Student: The target is a bacterial coenzyme Q-binding protein with a COQ10 START domain, and the binder is an antibody Fv. Where do they meet?

Target: MYQLKRTQFIPADLKVCWDFFSNPNNLQKITPEYMRFQVLTTVPEKMYEGLMIGYTVRPVLGIKLNWLTEITHVQDQQFFVDEQRIGPYRIWHHEHHFKTVEGGVEMTDIVTYQLPLGFLGKLAHWLFVRKQLEQIFTHRFASVETLF

Starting design: VH: DVQLQESGPSLVKPSQTLSLTCSVTGDSKRINAWSWIRKFPGNRLEYMGYVDNDGDTDYNPSLKSRISITRDTSKNQYYLDLNSVTTEDTATYYCANADGEYWGQGTLVTVSA VL: DIVLTQSPATLSVTPGNSVSLSCRASQSIDNLLHWYQQKSHESPRLLIKYASTLESGIPSRFRGRGRGTRFRLSINSVETEDFGMYFCQQVRSFPFTFGGGTKLEIK

A model of the two together, with the target as the first chain:
């Protein structure tokens, strides 16, 4: 079981930040282009608890992976949680927290994940999965900096 | 409010290519994948394939590379080409979004000599 | 390909009574199953997504349940407008196959 936590300050109103991140149609805008993130299902402009989002990504060597995400929790302008229903992880739980601070919003991403295959999953995590996740979140950080 | 409408010939000869167009009108900005589905005589439905907004496709293996689905985003249309048809391809053809929320009215295509 | 088997093939019911339609998958599909209604000379109509989520505008007398390989669509107090064909579709693995359908007809 592994965890990644990233915090980012955004100099914008809470509602502006929330409206951007809680709209599933904006996920592609903050995902690295090499992943070729492509939503396949119809998604609303405002997420809700129980929403299913189906998409494909190509994270390694152009290999297409199907991913189905459920939005499990939504507290307006405070947090939302997404969880993997179909995908490469045994456990994937991603919390998105938003807190008003002086001058803007503090956004915190907390990803709790577990790889399949026991000790082979530990080896894959050591070799590249952790680094790839960090690259994705570094790109997300940079994208957010240019959008706000 | 999204509307889909199929168009194309209702009769095609064996060995020819069946070509259909789906025209999409209304607010389609939330639709991300565009599919073709057919219903055979006897009420059997077959998912033929889809094309996504990047132009990537998945096709039912049963169609043995006879199928091509393409989009023209400037016209808000997408197309089905099915090569080398036989009488077994006689069916009602529907265009639909990949989730099945919006369907065209369907068009019957008969393959006959 | 994942095979969906619907039963019964035909179900006769008097309006006002309740019915349950079955869909069985050849392998586990979690809850990744949709239900459609198709009346004569109409296109399929999505009723239920992901086994149990009722589509907007669908009457609450429709209810879906199931996970794994066994799924049911229930109609509480069947109305005359409910007669027609019902199809299940799995959305776990491409190609997204359909069941053979159940015809709901007046007794």
């Amino acid at each position: 079981m592994y965890q990644l936590k990233r915090t980012q300050f955004i100099p914008a109103d809470l509602k502006v930040c929330w409206d951007f991140f809680s709209n599933p149609n904006n996920l592609q805008k903050i995902t690295p282009e090499y992943m070729r993130f492509q939503v396949l299902t119809t998604v609303p402009e405002k997420m809700y608890e129980g929403l299913m989002i189906g998409y494909t990504v190509r994270p390694v060597l152009g290999i297409k992976l199907n991913w189905l995400t459920e939005i499990t929790h939504v507290q307006d302008q405070q947090f939302f949680v997404d969880e993997q229903r179909i995908g490469p992880y045994r456990i994937w739980h991603h919390e998105h927290h938003f807190k008003t601070v002086e001058g803007g919003v503090e956004m915190t991403d907390i990803v709790t994940y577990q790889l399949p295959l026991g000790f082979l999953g530990k080896l894959a995590h050591w070799l590249f999965v952790r680094k790839q996740l960090e690259q994705i979140f570094t790109h997300r950080f940079a994208s957010v900096e240019t959008l706000f | 409010d999204v509307q889909l409408q199929e168009s194309g010939p209702s009769l095609v000869k064996p060995s020819q290519t069946l070509s259909l167009t789906c025209s999409v009108t209304g607010d389609s900005k939330r639709i991300n994948a565009w599919s073709w589905i057919r219903k055979f005589p006897g009420n059997r439905l077959e998912y033929m394939g889809y094309v996504d907004n990047d132009g990537d496709t998945d096709y039912n293996p049963s169609l043995k590379s006879r199928i091509s689905i393409t989009r023209d985003t400037s016209k808000n249309q997408y197309y089905l080409d099915l090569n080398s048809v036989t009488t077994e391809d006689t069916a009602t053809y529907y265009c639909a979004n990949a989730d099945g929320e919006y369907w065209g009215q369907g068009t019957l295509v008969t393959v006959s000599a | 390909d994942i095979v969906l088997t619907q039963s019964p093939a035909t179900l006769s019911v008097t309006p006002g009574n309740s019915v349950s339609l079955s869909c069985r998958a050849s392998q586990s599909i979690d809850n990744l199953l949709h239900w459609y209604q198709q009346k004569s000379h109409e296109s399929p109509r999505l009723l239920i997504k992901y086994a149990s989520t009722l589509e907007s505008g669908i009457p609450s007398r429709f209810r879906g349940r199931g996970r794994g390989t066994r799924f049911r669509l229930s109609i509480n107090s069947v109305e005359t407008e409910d007669f027609g064909m019902y199809f299940c579709q799995q959305v776990r693995s491409f190609p997204f196959t359909f069941g053979g359908g159940t015809k709901l007809e007046i007794k």

Tutor: The site combines target loop residues, including Q38 to P44, R58 and K64, with strand residues such as M52, L68, R85 and I86. Numbering is sequential along each chain; binder residues carry VH or VL, and the rest are the target's. All structures and binding outcomes here are computed predictions, not measurements.

Student: What does VH R30I with VL N31S/Y50F do?

Tutor: It is predicted to weaken binding. Originally, VH R30 grazes the T41–P44 loop, VL N31 hydrogen-bonds to R85, and VL Y50 rests against M52. The candidate has no reliable pose, so no single swap can be blamed.

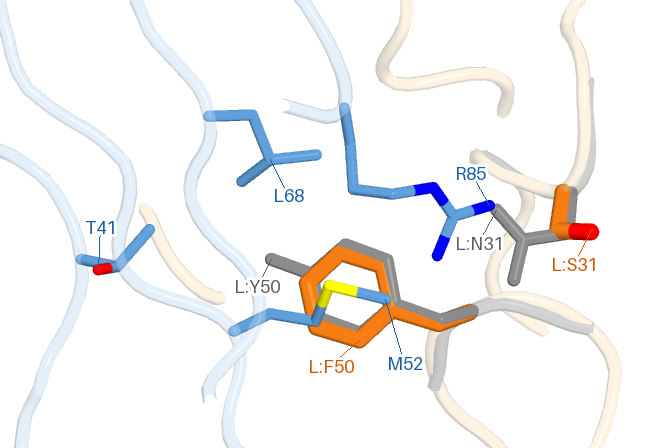
VL Y50F and N31S laid onto the earlier pose near M52 and R85, with old side chains gray, new ones orange and target residues blue. Throughout, dashed lines are the polar contacts of just the one model drawn; the text follows the consensus of the predictions, so the two can differ.

Student: And VH N32I, in CDR-H1?

Tutor: Computed binding goes down. The asparagine lies against V39 and L40 and hydrogen-bonds to the T41 backbone. Isoleucine's side chain cannot make that bond, a plausible cause, though its pose is too uncertain to tell.

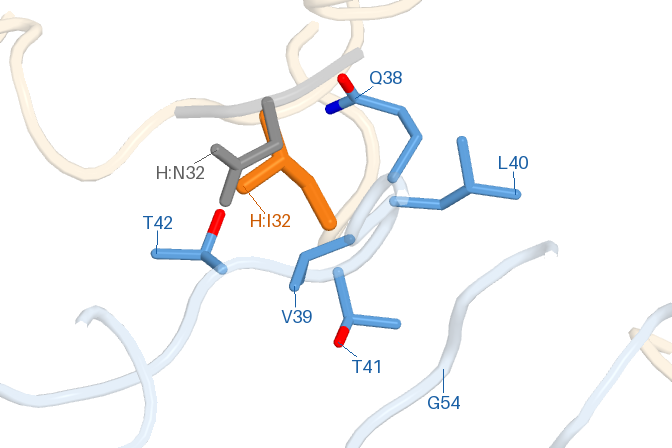
VH N32I laid onto the earlier pose beside V39, L40 and T41.

Student: What about VH D54G, in CDR-H2?

Tutor: It is expected to be a much stronger binder and becomes the parent sequence. Aspartate only brushes R36 and Q38, whereas glycine's backbone hydrogen-bonds to Q38. Glycine's flexibility may let the loop settle better, although VH Y50 loses its bond to K64 in this model.

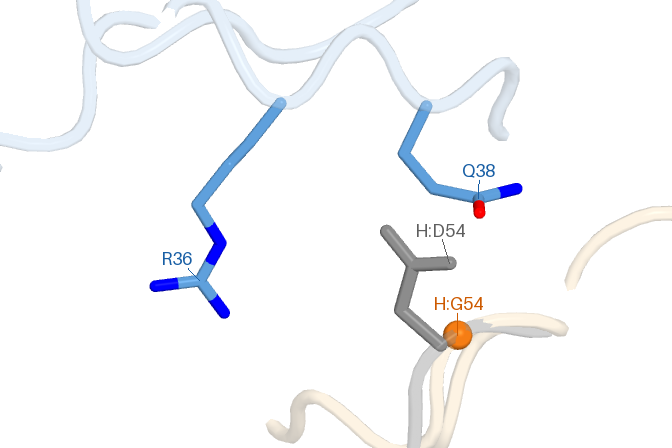
VH D54G beside R36 and Q38.

Student: How does VH A98F with VL Y50F/E55A fare?

Tutor: The calculation favors it, and all three swaps join the parent sequence. In CDR-H3, alanine hardly reaches L40, while phenylalanine covers L40 and T41. VL position 50 still meets M52, and VL 55 has no lasting contact either way. Elsewhere, VH R30 gains a salt bridge to E45, and VH D99 packs against T42 as VH E101 lets go. The added nonpolar packing may help, but the credit cannot be divided.

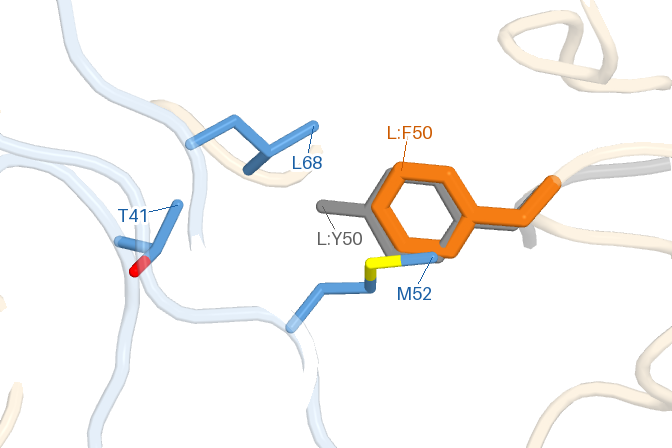
VL Y50F with T41, M52 and L68.

Student: Does VH D58N change anything?

Tutor: Predicted binding stays about level, so the parent sequence stands. The aspartate's salt bridge to K64 disappears and asparagine makes no stable contact, suggesting that this charge pair is dispensable.

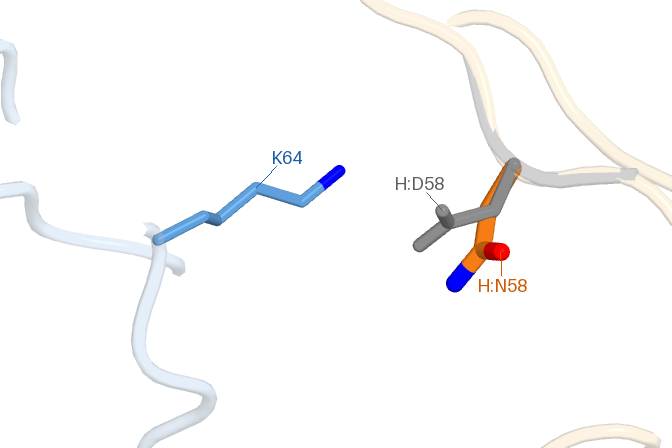
VH D58N near K64.

Student: What happens with VL V91W, in CDR-L3?

Tutor: The calculation is essentially indifferent, and valine stays. It skims I86, while the larger tryptophan reaches T41. A new contact evidently need not bring a predicted gain.

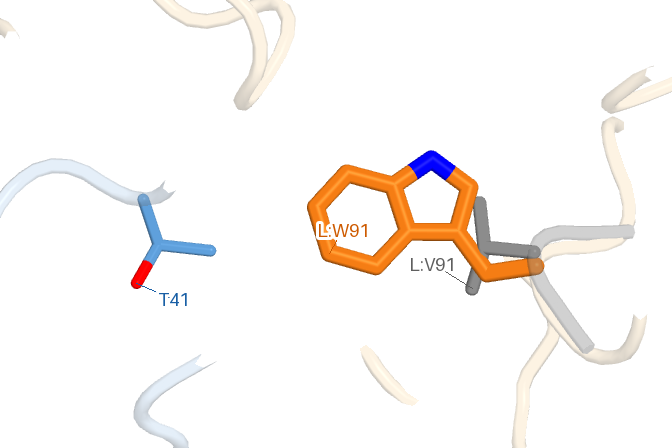
VL V91W beside T41.

Student: And VH T57A?

Tutor: Computed binding hardly moves, and the swap is left out. Threonine only just reaches K64 and alanine has no persistent contact, so there seems little to lose.

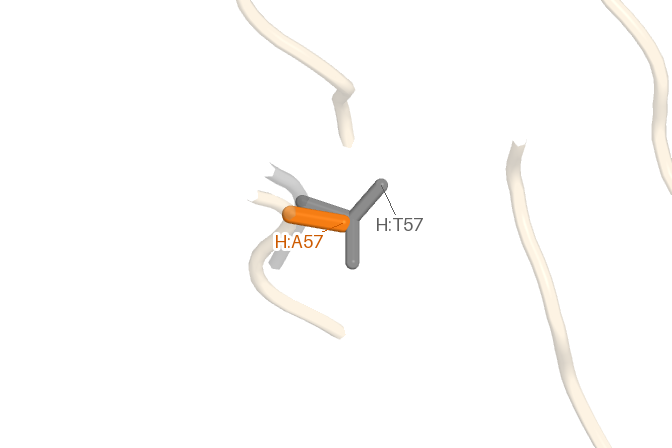
VH T57A, with no target residue close enough to draw.

Student: What about VH R30Y/Y50E/F98V?

Tutor: It is strongly disfavored by the calculation. The swaps remove the arginine paired with E45, the tyrosine that meets L40 and again bonds to K64, and the phenylalanine on L40 and T41. Stripping two rings from L40 could be costly, but no dependable pose emerges and the effects are inseparable.

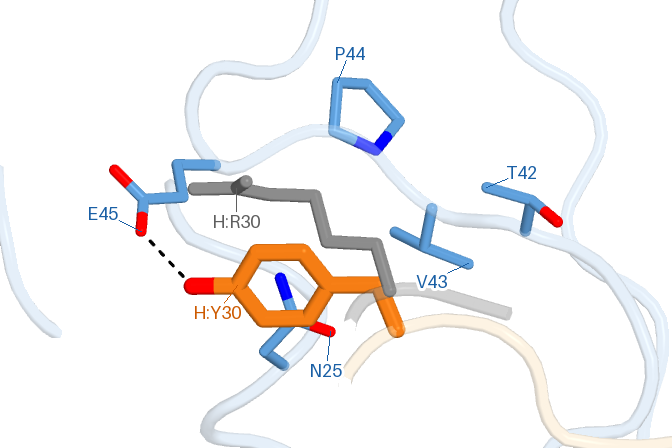
VH R30Y near T42, V43, P44 and E45.

Student: What if VH G54D restores the aspartate?

Tutor: That is predicted to weaken binding. Aspartate leans on Q38 in place of glycine's backbone hydrogen bond, and VH D56 loses a salt bridge to K64. Both directions of this swap thus favor glycine, which stays.

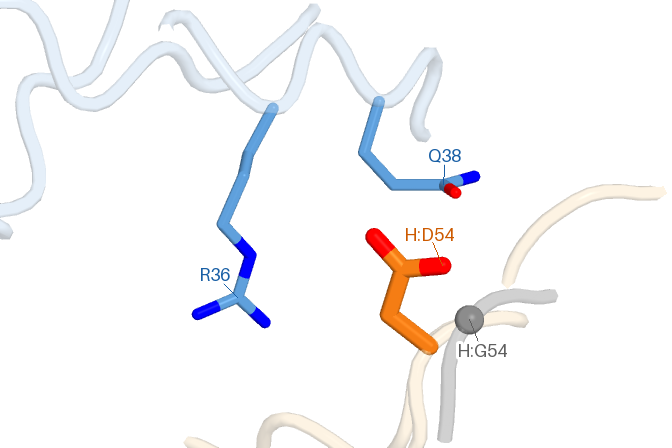
VH G54D beside R36 and Q38.

Student: How about VH A33V/N53L with VL L32P?

Tutor: Computed binding drops sharply. VH 33 still touches L40 and VH 53 remains at the fringe of Q38, but the VL proline keeps only I86, where leucine also covers L68. VH N32 loses its packing and shifts its backbone bond from T41 to V39. Salt bridges gained with R36 and R85 apparently cannot compensate, though the responsible swap is unclear.

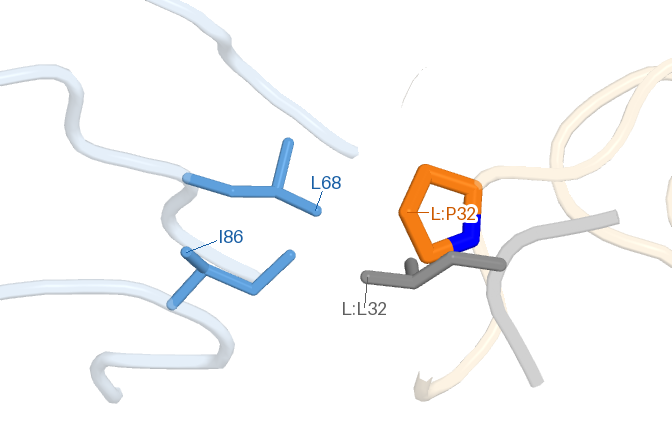
VL L32P with L68 and I86.

Student: And VH N53I alone?

Tutor: Expected binding is about the same, so asparagine remains. Both side chains merely graze Q38. The VH G54 bond to Q38 disappears without evident cost, so that bond probably isn't the whole reason for glycine's advantage.

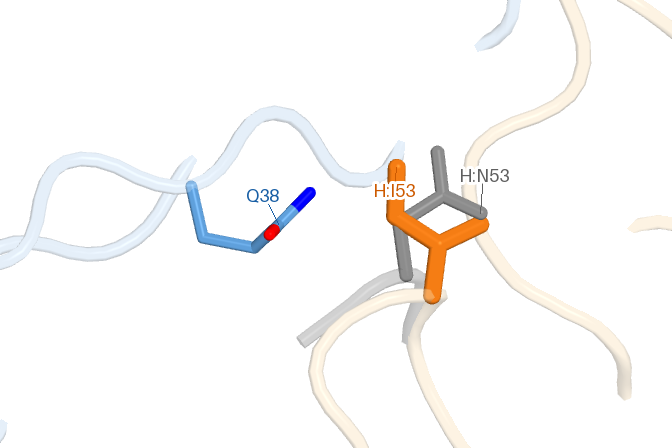
VH N53I near Q38.

Student: What does VH F98W do?

Tutor: It is expected to be a weaker binder. Tryptophan covers L40 and T41 just as phenylalanine does, and VH R30 gains a bond to the V43 backbone. The contacts don't explain the decline; perhaps the bigger ring fits less comfortably.

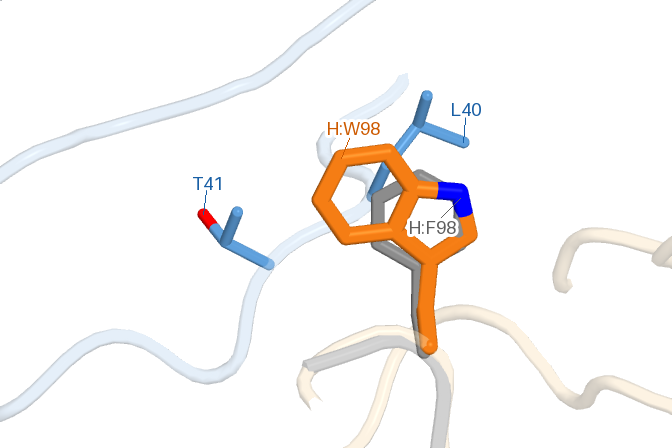
VH F98W against L40 and T41.

Student: What about VL P95L, in CDR-L3?

Tutor: It is predicted to strengthen binding and enters the parent sequence. Neither residue holds a contact with the target, so the interface offers no direct explanation. Replacing the rigid proline might alter the loop's shape or how VL sits against VH.

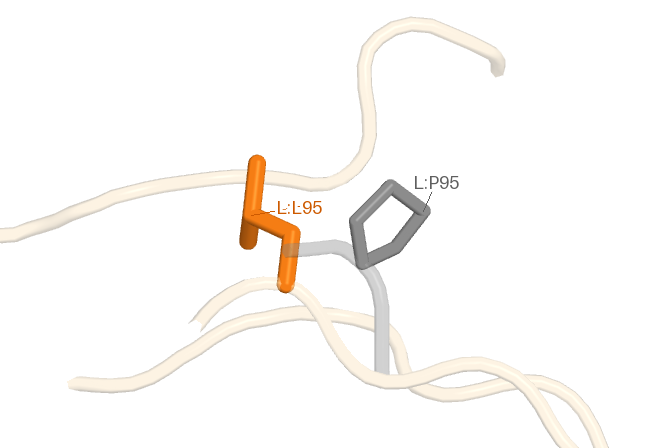
VL P95L, with no target residue near enough to show.

Student: And VH Y50K, in CDR-H2?

Tutor: The calculation disfavors it. Tyrosine sets its ring against L40 and hydrogen-bonds to K64. Lysine does neither and puts a positive charge beside K64, so lost packing and repulsion probably both contribute.

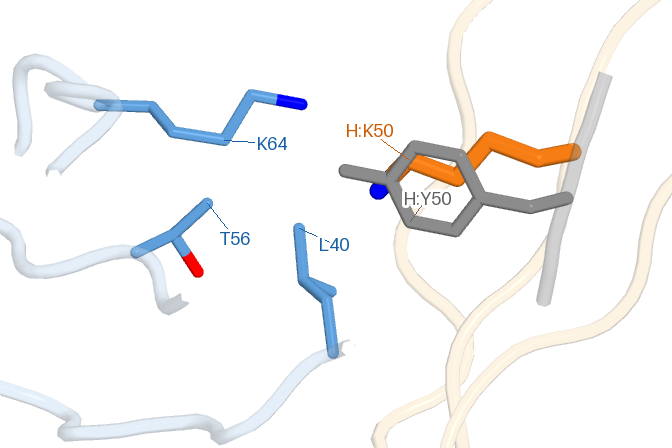
VH Y50K with L40, T56 and K64.

Student: How does VH N32L/D99L with VL F50I fare?

Tutor: It is expected to be a far weaker binder. VH L32 keeps V39 but loses L40 and the T41 backbone bond. VH L99 keeps T41 but gives up aspartate's bonds to the side chain and backbone of T42. VL I50 still meets M52. Although VH E101 regains a bond to T42, the loop seems to need the polar partners removed here; no swap is isolated, however.

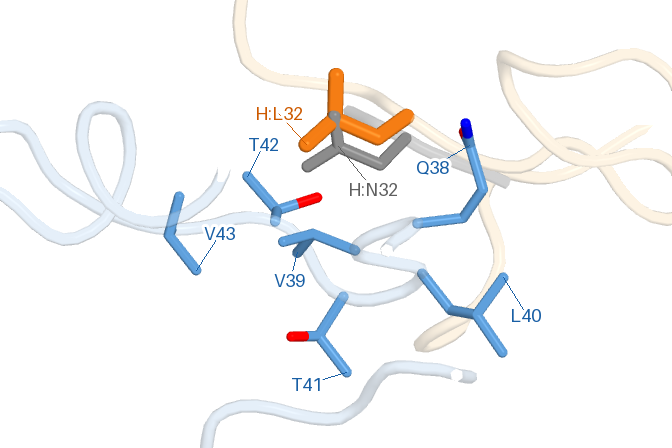
VH N32L beside V39, L40 and T41.

Student: What happens with VH F98M?

Tutor: Computed binding goes down. Methionine retains L40 but loses T41. Taken with tryptophan, this suggests that phenylalanine's size and shape matter, beyond simply being hydrophobic.

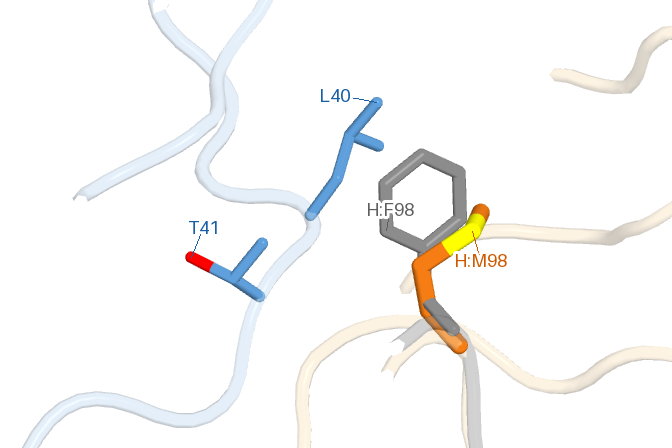
VH F98M near L40 and T41.

Student: And VH D52E/N97Y with VL R92S?

Tutor: The candidate is predicted to weaken binding greatly. VH D52 rests on Q38 and L40; glutamate keeps L40, hydrogen-bonds to Q38 and pairs with K64. But VH Y97 loses asparagine's bond to T42, VL S92 scarcely reaches I86 where arginine packs, and VH N32 slips from L40 and T41. Those losses may outweigh the gains, though the swaps cannot be judged separately.

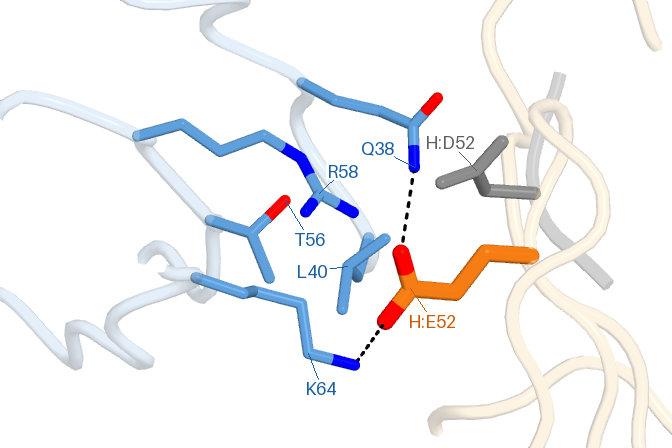
VH D52E with Q38, L40 and K64.

Student: Which design comes out best overall?

Tutor: The one carrying VH D54G/A98F and VL Y50F/E55A/P95L. It has a confidently modelled interface and is predicted to bind far more strongly than the start.

Final design: VH: DVQLQESGPSLVKPSQTLSLTCSVTGDSKRINAWSWIRKFPGNRLEYMGYVDNGGDTDYNPSLKSRISITRDTSKNQYYLDLNSVTTEDTATYYCANFDGEYWGQGTLVTVSA VL: DIVLTQSPATLSVTPGNSVSLSCRASQSIDNLLHWYQQKSHESPRLLIKFASTLASGIPSRFRGRGRGTRFRLSINSVETEDFGMYFCQQVRSFLFTFGGGTKLEIK

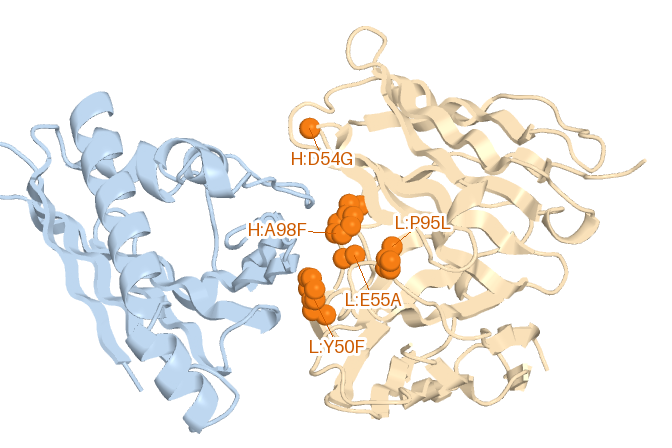
The final complex, with the target pale blue, the binder pale orange and side chains changed from the start as orange spheres.

Student: So what does this target want from a binder?

Tutor: The predictions favor nonpolar packing around L40, with tyrosine at VH 50 and phenylalanine at VH 98, alongside small polar side chains at VH N32, N97 and D99 that hydrogen-bond to T41 and T42. Evidence for the last two comes only from combined swaps. They also favor glycine at VH 54 and, for unclear reasons, leucine at VL 95.

In the final model, VL F50, L32, R92 and F94 cover the patch formed by M52, L68 and I86, while VH D56 pairs with R58 and K64, and VL D30 with R85. VH 53, 57 and 58 and VL 91 tolerate the single swaps tried.

The calculations argue against lysine at VH 50 beside K64, tryptophan or methionine at VH 98, and trading the T41–T42 loop's hydrogen-bond partners for hydrophobic side chains.